# Side-chain changes in a minibinder against a Fusarium cyanovirin-N domain

The site on this Fusarium cyanovirin-N domain-containing protein posed a mixed chemical problem. Its strands and loops presented charged and polar groups beside aromatic rings, so a binder had to cover nonpolar surface while leaving the polar groups with partners or access to water.

Target sequence: MLFTTVLVTAALAMGASAEPQGDELPFNIIGSRIWSSPDCGNNENIGNLGELTTHRDELGQCFKFSDKVKSVSQTEHVKGCKLLVFQDTHCRHGEKSPKDFQCLKAPTFFNSYKTVCK

Starting design, a 91-residue minibinder: QRDDLADLLAEFRADPAARERLVERLRESPPESPDALYAAFRAVARDFAAENGYDISFPPLPSGSAGESGSGPFRRRLLERVQREVRRILQ

The predicted pose of the binder on its target:
Amino acid sequence: MLFTTVLVTAALAMGASAEPQGDELPFNIIGSRIWSSPDCGNNENIGNLGELTTHRDELGQCFKFSDKVKSVSQTEHVKGCKLLVFQDTHCRHGEKSPKDFQCLKAPTFFNSYKTVCK
Amino acid sequence: QRDDLADLLAEFRADPAARERLVERLRESPPESPDALYAAFRAVARDFAAENGYDISFPPLPSGSAGESGSGPFRRRLLERVQREVRRILQ
Repeated sequence: MLFTTVLVTAALAMGASAEPQGDELPFNIIGSRIWSSPDCGNNENIGNLGELTTHRDELGQCFKFSDKVKSVSQTEHVKGCKLLVFQDTHCRHGEKSPKDFQCLKAPTFFNSYKTVCK
Repeated sequence: QRDDLADLLAEFRADPAARERLVERLRESPPESPDALYAAFRAVARDFAAENGYDISFPPLPSGSAGESGSGPFRRRLLERVQREVRRILQ
């Protein structure tokens, strides 16, 4: 059946990875989404609080979530970098880090985050 | 334990029934855009993950905001990755 092959080829000229090549990190470091639902929307967009995209100029800095975050899903990260999420508001307690496409669930809430790179 | 996307994709590629479900979905409802291809792949892959005990979530596409602080580059990377994975699965 030619139909599926045509669909795949029509959009696939752009196979390049966005991993850093060279001296410095790219501006966008972590691509994720935060949720008020405990299950990252149960694949139905329930409780979507928006994207959490973190950047090179935010590395090592602690930020408070402005909403009650019950889960975090990550879709992209720069190699060598992690998103860290915490139960307190000062990035001190309950540290967890999502893998890409993991639904990372809070015991109660996540209240702060930071991004670190090695 | 079952939270690694690469492991899920490898198992998916090795499963003829899973490949056939993807082919059937694409045939029944041909995607008209990369966004629609992601939606089709996501639907099949989430069911496969649940059936095989993977703790994997496939969130909606990043919005693609145009500014430097927007998620547009990550949206493009995700769509490109899905296109590559579908190609690998169908070959």

All structures and outcomes here were computed, and none came from measurement. Each step made one change to the binder and compared the result with the incumbent, the best design up to that point.

## 1. Q83F

Relative to the incumbent, Q83F did not alter the predicted association with the target. Neither glutamine nor phenylalanine made steady target contact from this position in helix 4, so the ring apparently had nothing to bury against. Binder I56 lost contact with target F101 at no evident cost. The starting design was kept.

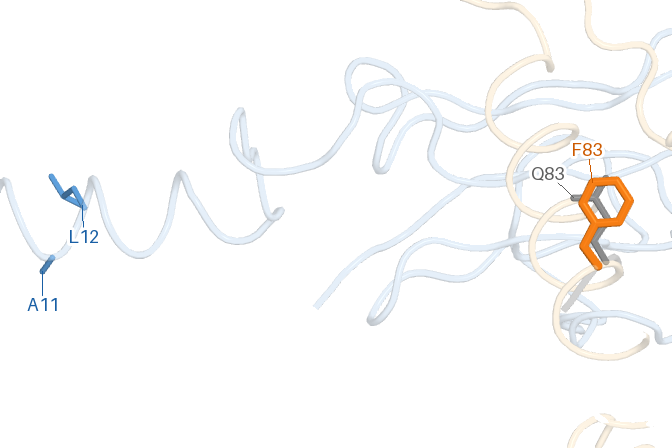
Q83F near target A11 and L12, with the old side chain gray, the new one orange and target residues blue. Dashes in these pictures mark polar contacts in a single prediction; the text follows the consensus of the predictions, so the two can differ.

## 2. F74Q

Variant F74Q was modelled as a binder equivalent to the incumbent. In helix 4, F74 had covered target N28, I29, I30, G31, T53 and E76, whereas glutamine touched only E51. The binder shifted, and its R46, D55 and F58 gained hydrogen bonds to target N43, Q102 and F101, respectively. These may have offset the lost packing, but the change was not retained.

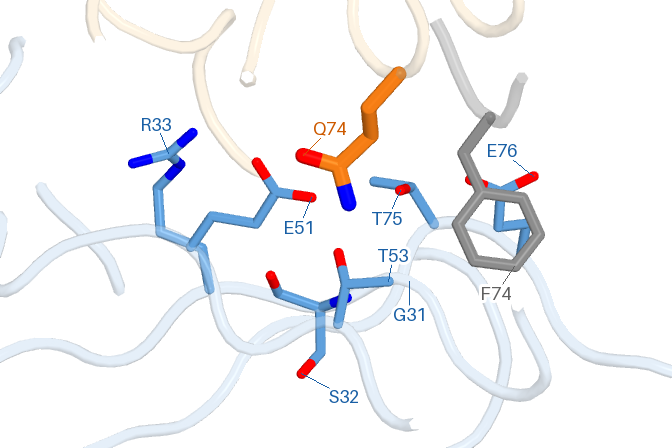
F74Q beside target G31, S32, R33, E51, T53, T75 and E76.

## 3. E80D

E80D was predicted to match the incumbent. It shortened an acidic side chain in helix 4 while preserving its charge, and neither form engaged the target steadily. The glutamate stayed.

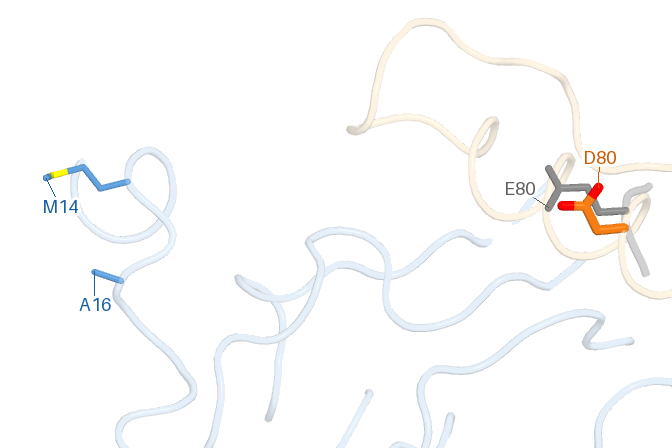
E80D near target M14 and A16.

## 4. L78K

L78K weakened the predicted association relative to the incumbent. L78, in helix 4, had rested against target F101, and the lysine variant could not be placed with confidence. A charged group was probably a poor substitute for leucine's hydrocarbon surface beside that ring. Leucine was kept.

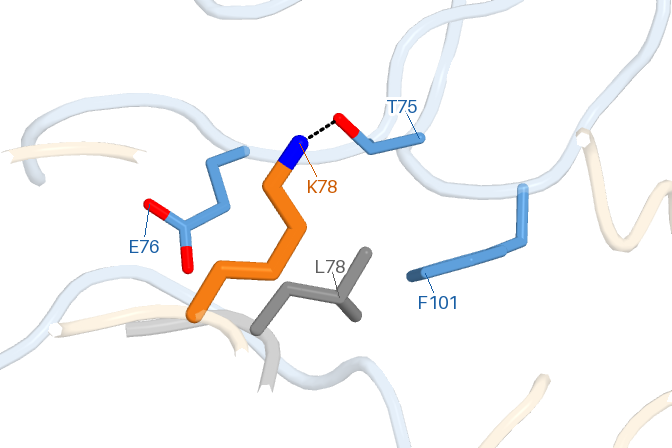
L78K beside target T75, E76 and F101.

## 5. R87E

Variant R87E behaved computationally as the incumbent's equal. Neither residue held a steady target contact from this part of helix 4, which may explain why even a charge reversal was tolerated. It was not carried forward.

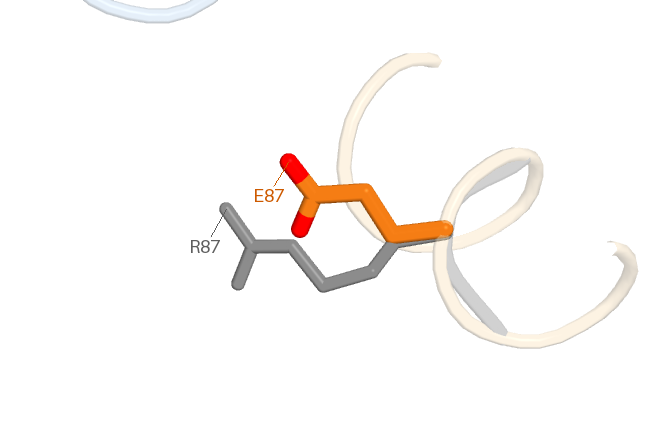
R87E, with the old binder laid onto the new pose and no target residue close enough to draw.

## 6. R77I

R77I was predicted to underperform the incumbent and was discarded. From helix 4, R77 had lain against target E76 and formed a salt bridge with it. The isoleucine variant had no reliable binding geometry, plausibly because a short, uncharged side chain could not pair with the carboxylate.

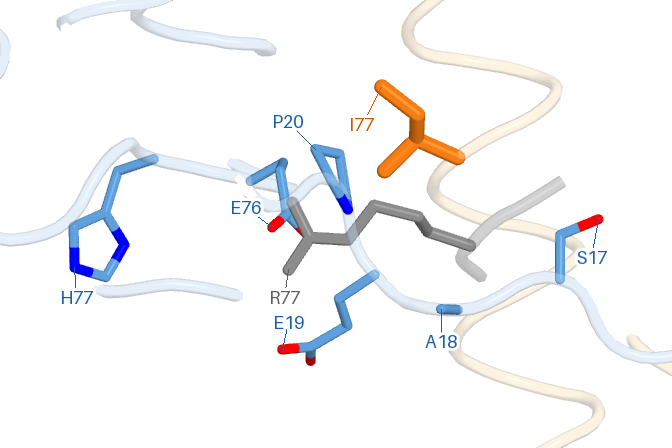
R77I with nearby target residues, including E76 and H77.

## 7. F74M

Relative to the incumbent, F74M weakened the modelled association and was set aside. The ring's broad contact around target G31 and T53 gave way to an uncertain pose. Methionine is nonpolar but flexible, and glutamine had been tolerated here, so hydrophobicity alone did not explain this position's preferences.

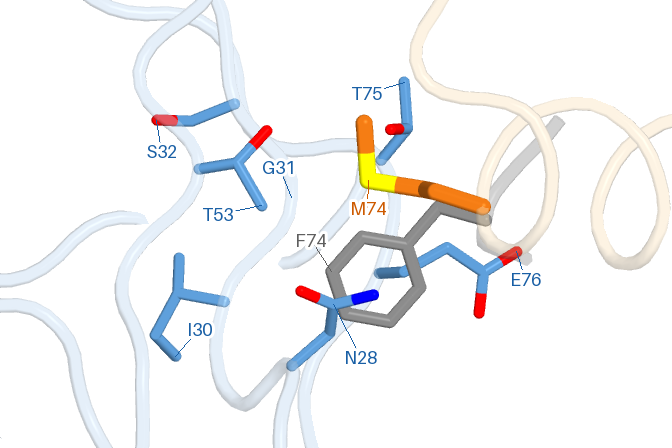
F74M laid onto the earlier design's pose, near target N28, I30, G31, T53 and E76.

## 8. E68G

Variant E68G was predicted to be a compromised binder and was dropped. The loop residue E68 had touched target F27, and with glycine no dependable pose emerged. Removing the side chain may have both cost that contact and loosened the loop.

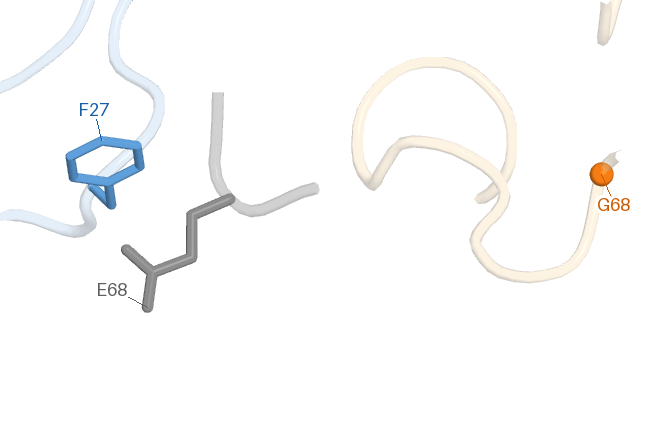
E68G laid onto the earlier design's pose, beside target F27.

## 9. P60Q

P60Q fell short of the incumbent in predicted binding. The loop residue P60 had sat against target R33 and W35, while the glutamine variant's placement was unresolved. Proline restricts the backbone and stacks well on tryptophan, and glutamine probably replaced neither property. Proline remained.

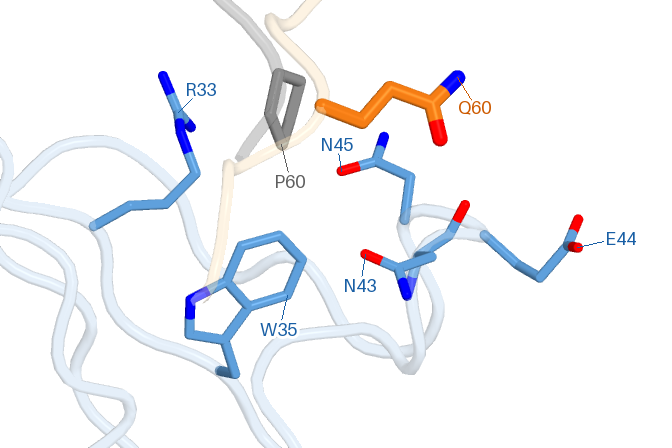
P60Q beside target R33, W35, N43, E44 and N45.

## 10. R46T

R46T greatly strengthened the predicted association and became the incumbent. R46, in helix 3, had leaned on target N43, whereas threonine made no steady contact. The binder moved, bringing its P59 against target W35 and S73 and its P60 against G41. It gave up the packing of I56 on target F101 and of S57 on C103, along with the S63 backbone hydrogen bond to E51. The benefit seemed indirect: removing the long arginine may have let the proline-bearing loop settle more favorably.

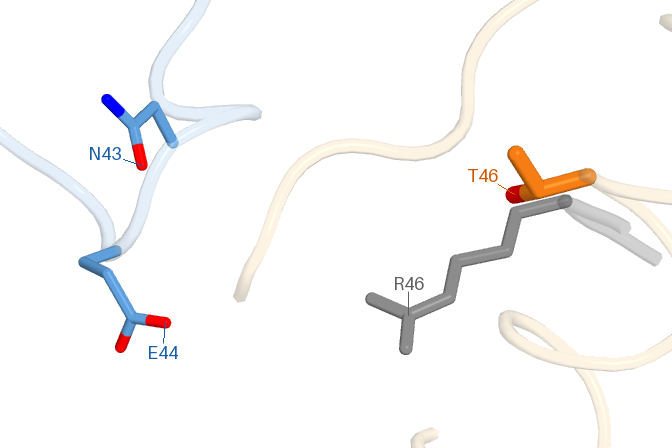
R46T near target N43 and E44.

## 11. F74Y

Variant F74Y was modelled as a severely compromised binder and was rejected. F74 had contacted target N28, I30, G31, T53 and E76. In a shifted pose, tyrosine met S32, R33, E51 and T75 instead, with a backbone hydrogen bond to E51. Binder E68, R77 and R81 gained hydrogen bonds, but P59 left target W35 and S73, and P60 left N45. The added hydroxyl may have been hard to accommodate in the previous arrangement.

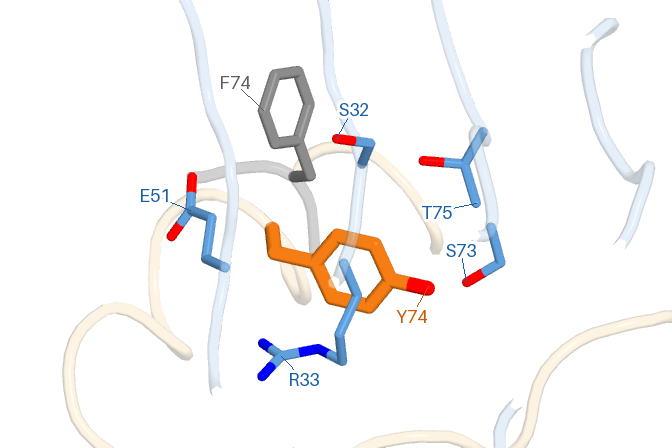
F74Y, with the old binder laid onto the new pose, beside target S32, R33, E51, S73 and T75.

## 12. R77A

R77A was predicted to underperform the incumbent by a wide margin. Alanine could not reproduce the salt bridge to target E76, and the complex was poorly defined. Together with R77I, this suggested a need for arginine's charge and reach, and R77 was kept.

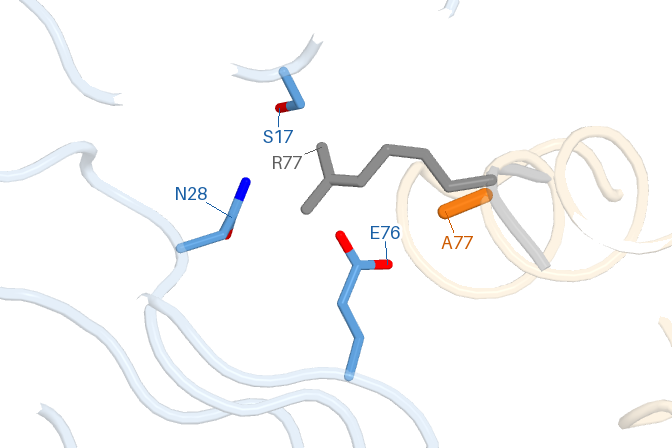
R77A laid onto the earlier design's pose, near target S17, N28 and E76.

## 13. F74N

Relative to the incumbent, F74N sharply weakened the computed association and was discarded. The ring's contacts around target I30, G31 and T53 were replaced by no trustworthy pose. Asparagine may have been too short to cover that surface or make up for it elsewhere. The tolerated glutamine was longer, though it had been tried before R46T.

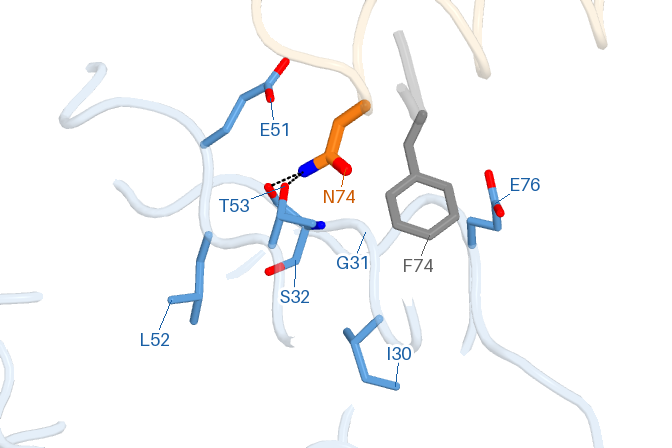
F74N beside target I30, G31, S32, E51, T53 and E76.

## 14. F74H

Variant F74H was expected to be a much poorer binder than the incumbent. Histidine offered a smaller, more polar ring to the surface around target G31 and T53, but its binding mode remained uncertain. As with tyrosine, aromatic character was evidently insufficient, and phenylalanine stayed.

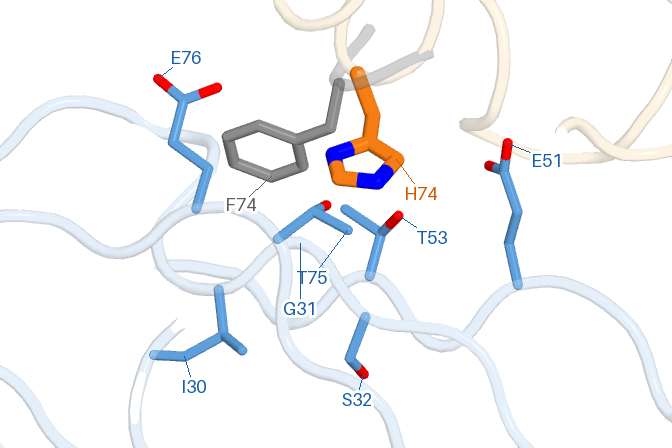
F74H laid onto the earlier design's pose, near target I30, G31, E51, T53 and E76.

## 15. I56L

I56L fell far below the incumbent in predicted binding and was not adopted. The loop residue I56 had only grazed target F101, while leucine made fuller contact. The binder shifted, and its S63 hydrogen-bonded to target E51, but P59 lost W35 and S73 and P60 lost G41. Moving the side-chain branch thus appeared to undo much of the rearrangement that accompanied R46T.

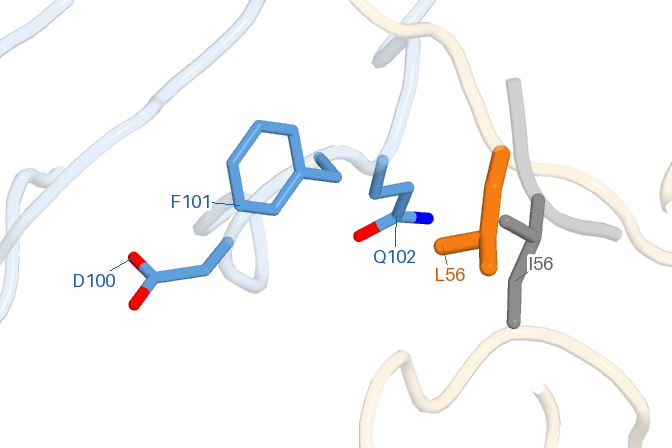
I56L beside target D100, F101 and Q102.

## 16. R84I

R84I greatly weakened the predicted association relative to the incumbent and was rejected. Neither residue at this helix 4 position touched the target steadily, and binder R42 gained a hydrogen bond to target N43. The contacts did not explain the loss.

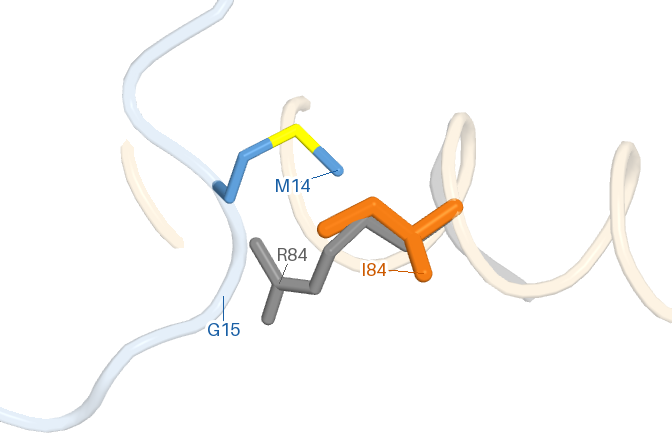
R84I near target M14 and G15.

## 17. S57F

Variant S57F was modelled as a greatly improved binder and became the incumbent. The loop residue S57 had contributed a backbone-to-backbone hydrogen bond with target F101. Phenylalanine kept that bond and added contacts with C40, N42, S73, Q102 and C103, probably burying surface that serine was too small to cover.

As the pose adjusted, binder R42 hydrogen-bonded to target N42, P62 met R33 and F74 met S32. Binder L61 left target R33, and P59 left W35 and S73, so those contacts were not indispensable.

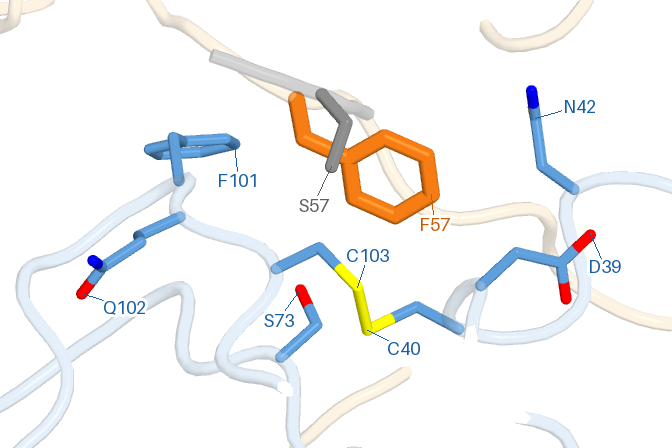
S57F beside target C40, N42, S73, F101, Q102 and C103.

## 18. P59M

P59M was predicted to underperform the incumbent substantially and was discarded. The loop residue P59 had contacted target T75 and F101. Methionine kept T75 and reached R33, W35 and S73, but lost F101. Binder F74 also lost target R33 and T75, and binder R75 lost its backbone hydrogen bond to E51. The wider reach apparently did not compensate for these losses or for proline's rigidity.

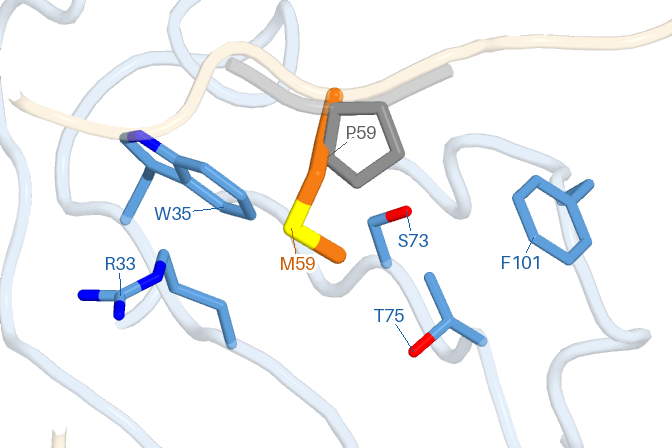
P59M beside target R33, W35, S73, T75 and F101.

## The resulting design and the target's preferences

The best design carried R46T and S57F. It was predicted to bind far better than the starting design, with a confidently modelled interface.

Final sequence: QRDDLADLLAEFRADPAARERLVERLRESPPESPDALYAAFRAVATDFAAENGYDIFFPPLPSGSAGESGSGPFRRRLLERVQREVRRILQ

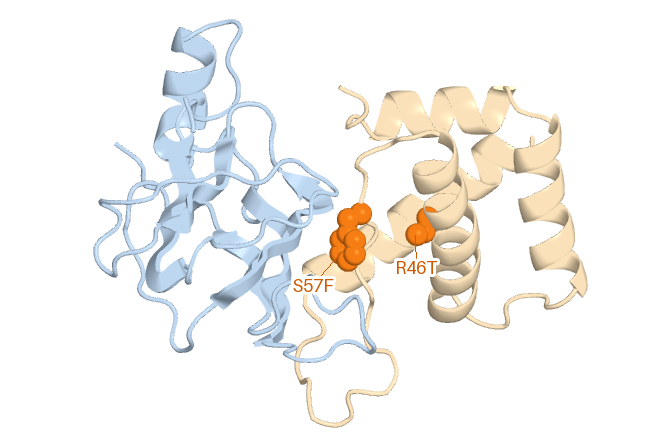
The whole final complex, with the target pale blue, the binder pale orange and the side chains that differ from the start as orange spheres.

The predictions favored nonpolar cover for target F101, supplied by binder L5, F58, P59 and L78, together with a backbone hydrogen bond from position 57. They favored phenylalanine at 57, against target C40 and C103, and prolines at 59 and 60, with the latter against W35 and G41. Phenylalanine at 74, finally lying across target G31, S32, R33, E51 and T75, was never bettered, although glutamine matched it in the starting design.

Among the polar contacts, the predictions supported arginine at 77 opposite target E76. The final model also had salt bridges from binder D3 to target K99 and from binder E68 to target R33, though their contributions were not isolated. Threonine was preferred to arginine at 46, and isoleucine to leucine at 56.

The predictions argued against lysine at 78, glycine at 68, uncharged residues at 77, replacing either proline, and methionine, tyrosine, asparagine or histidine at 74. Away from the interface, the changes at 80, 83 and 87 were neutral but R84I was costly, so a lack of target contact did not guarantee that a position could be changed freely.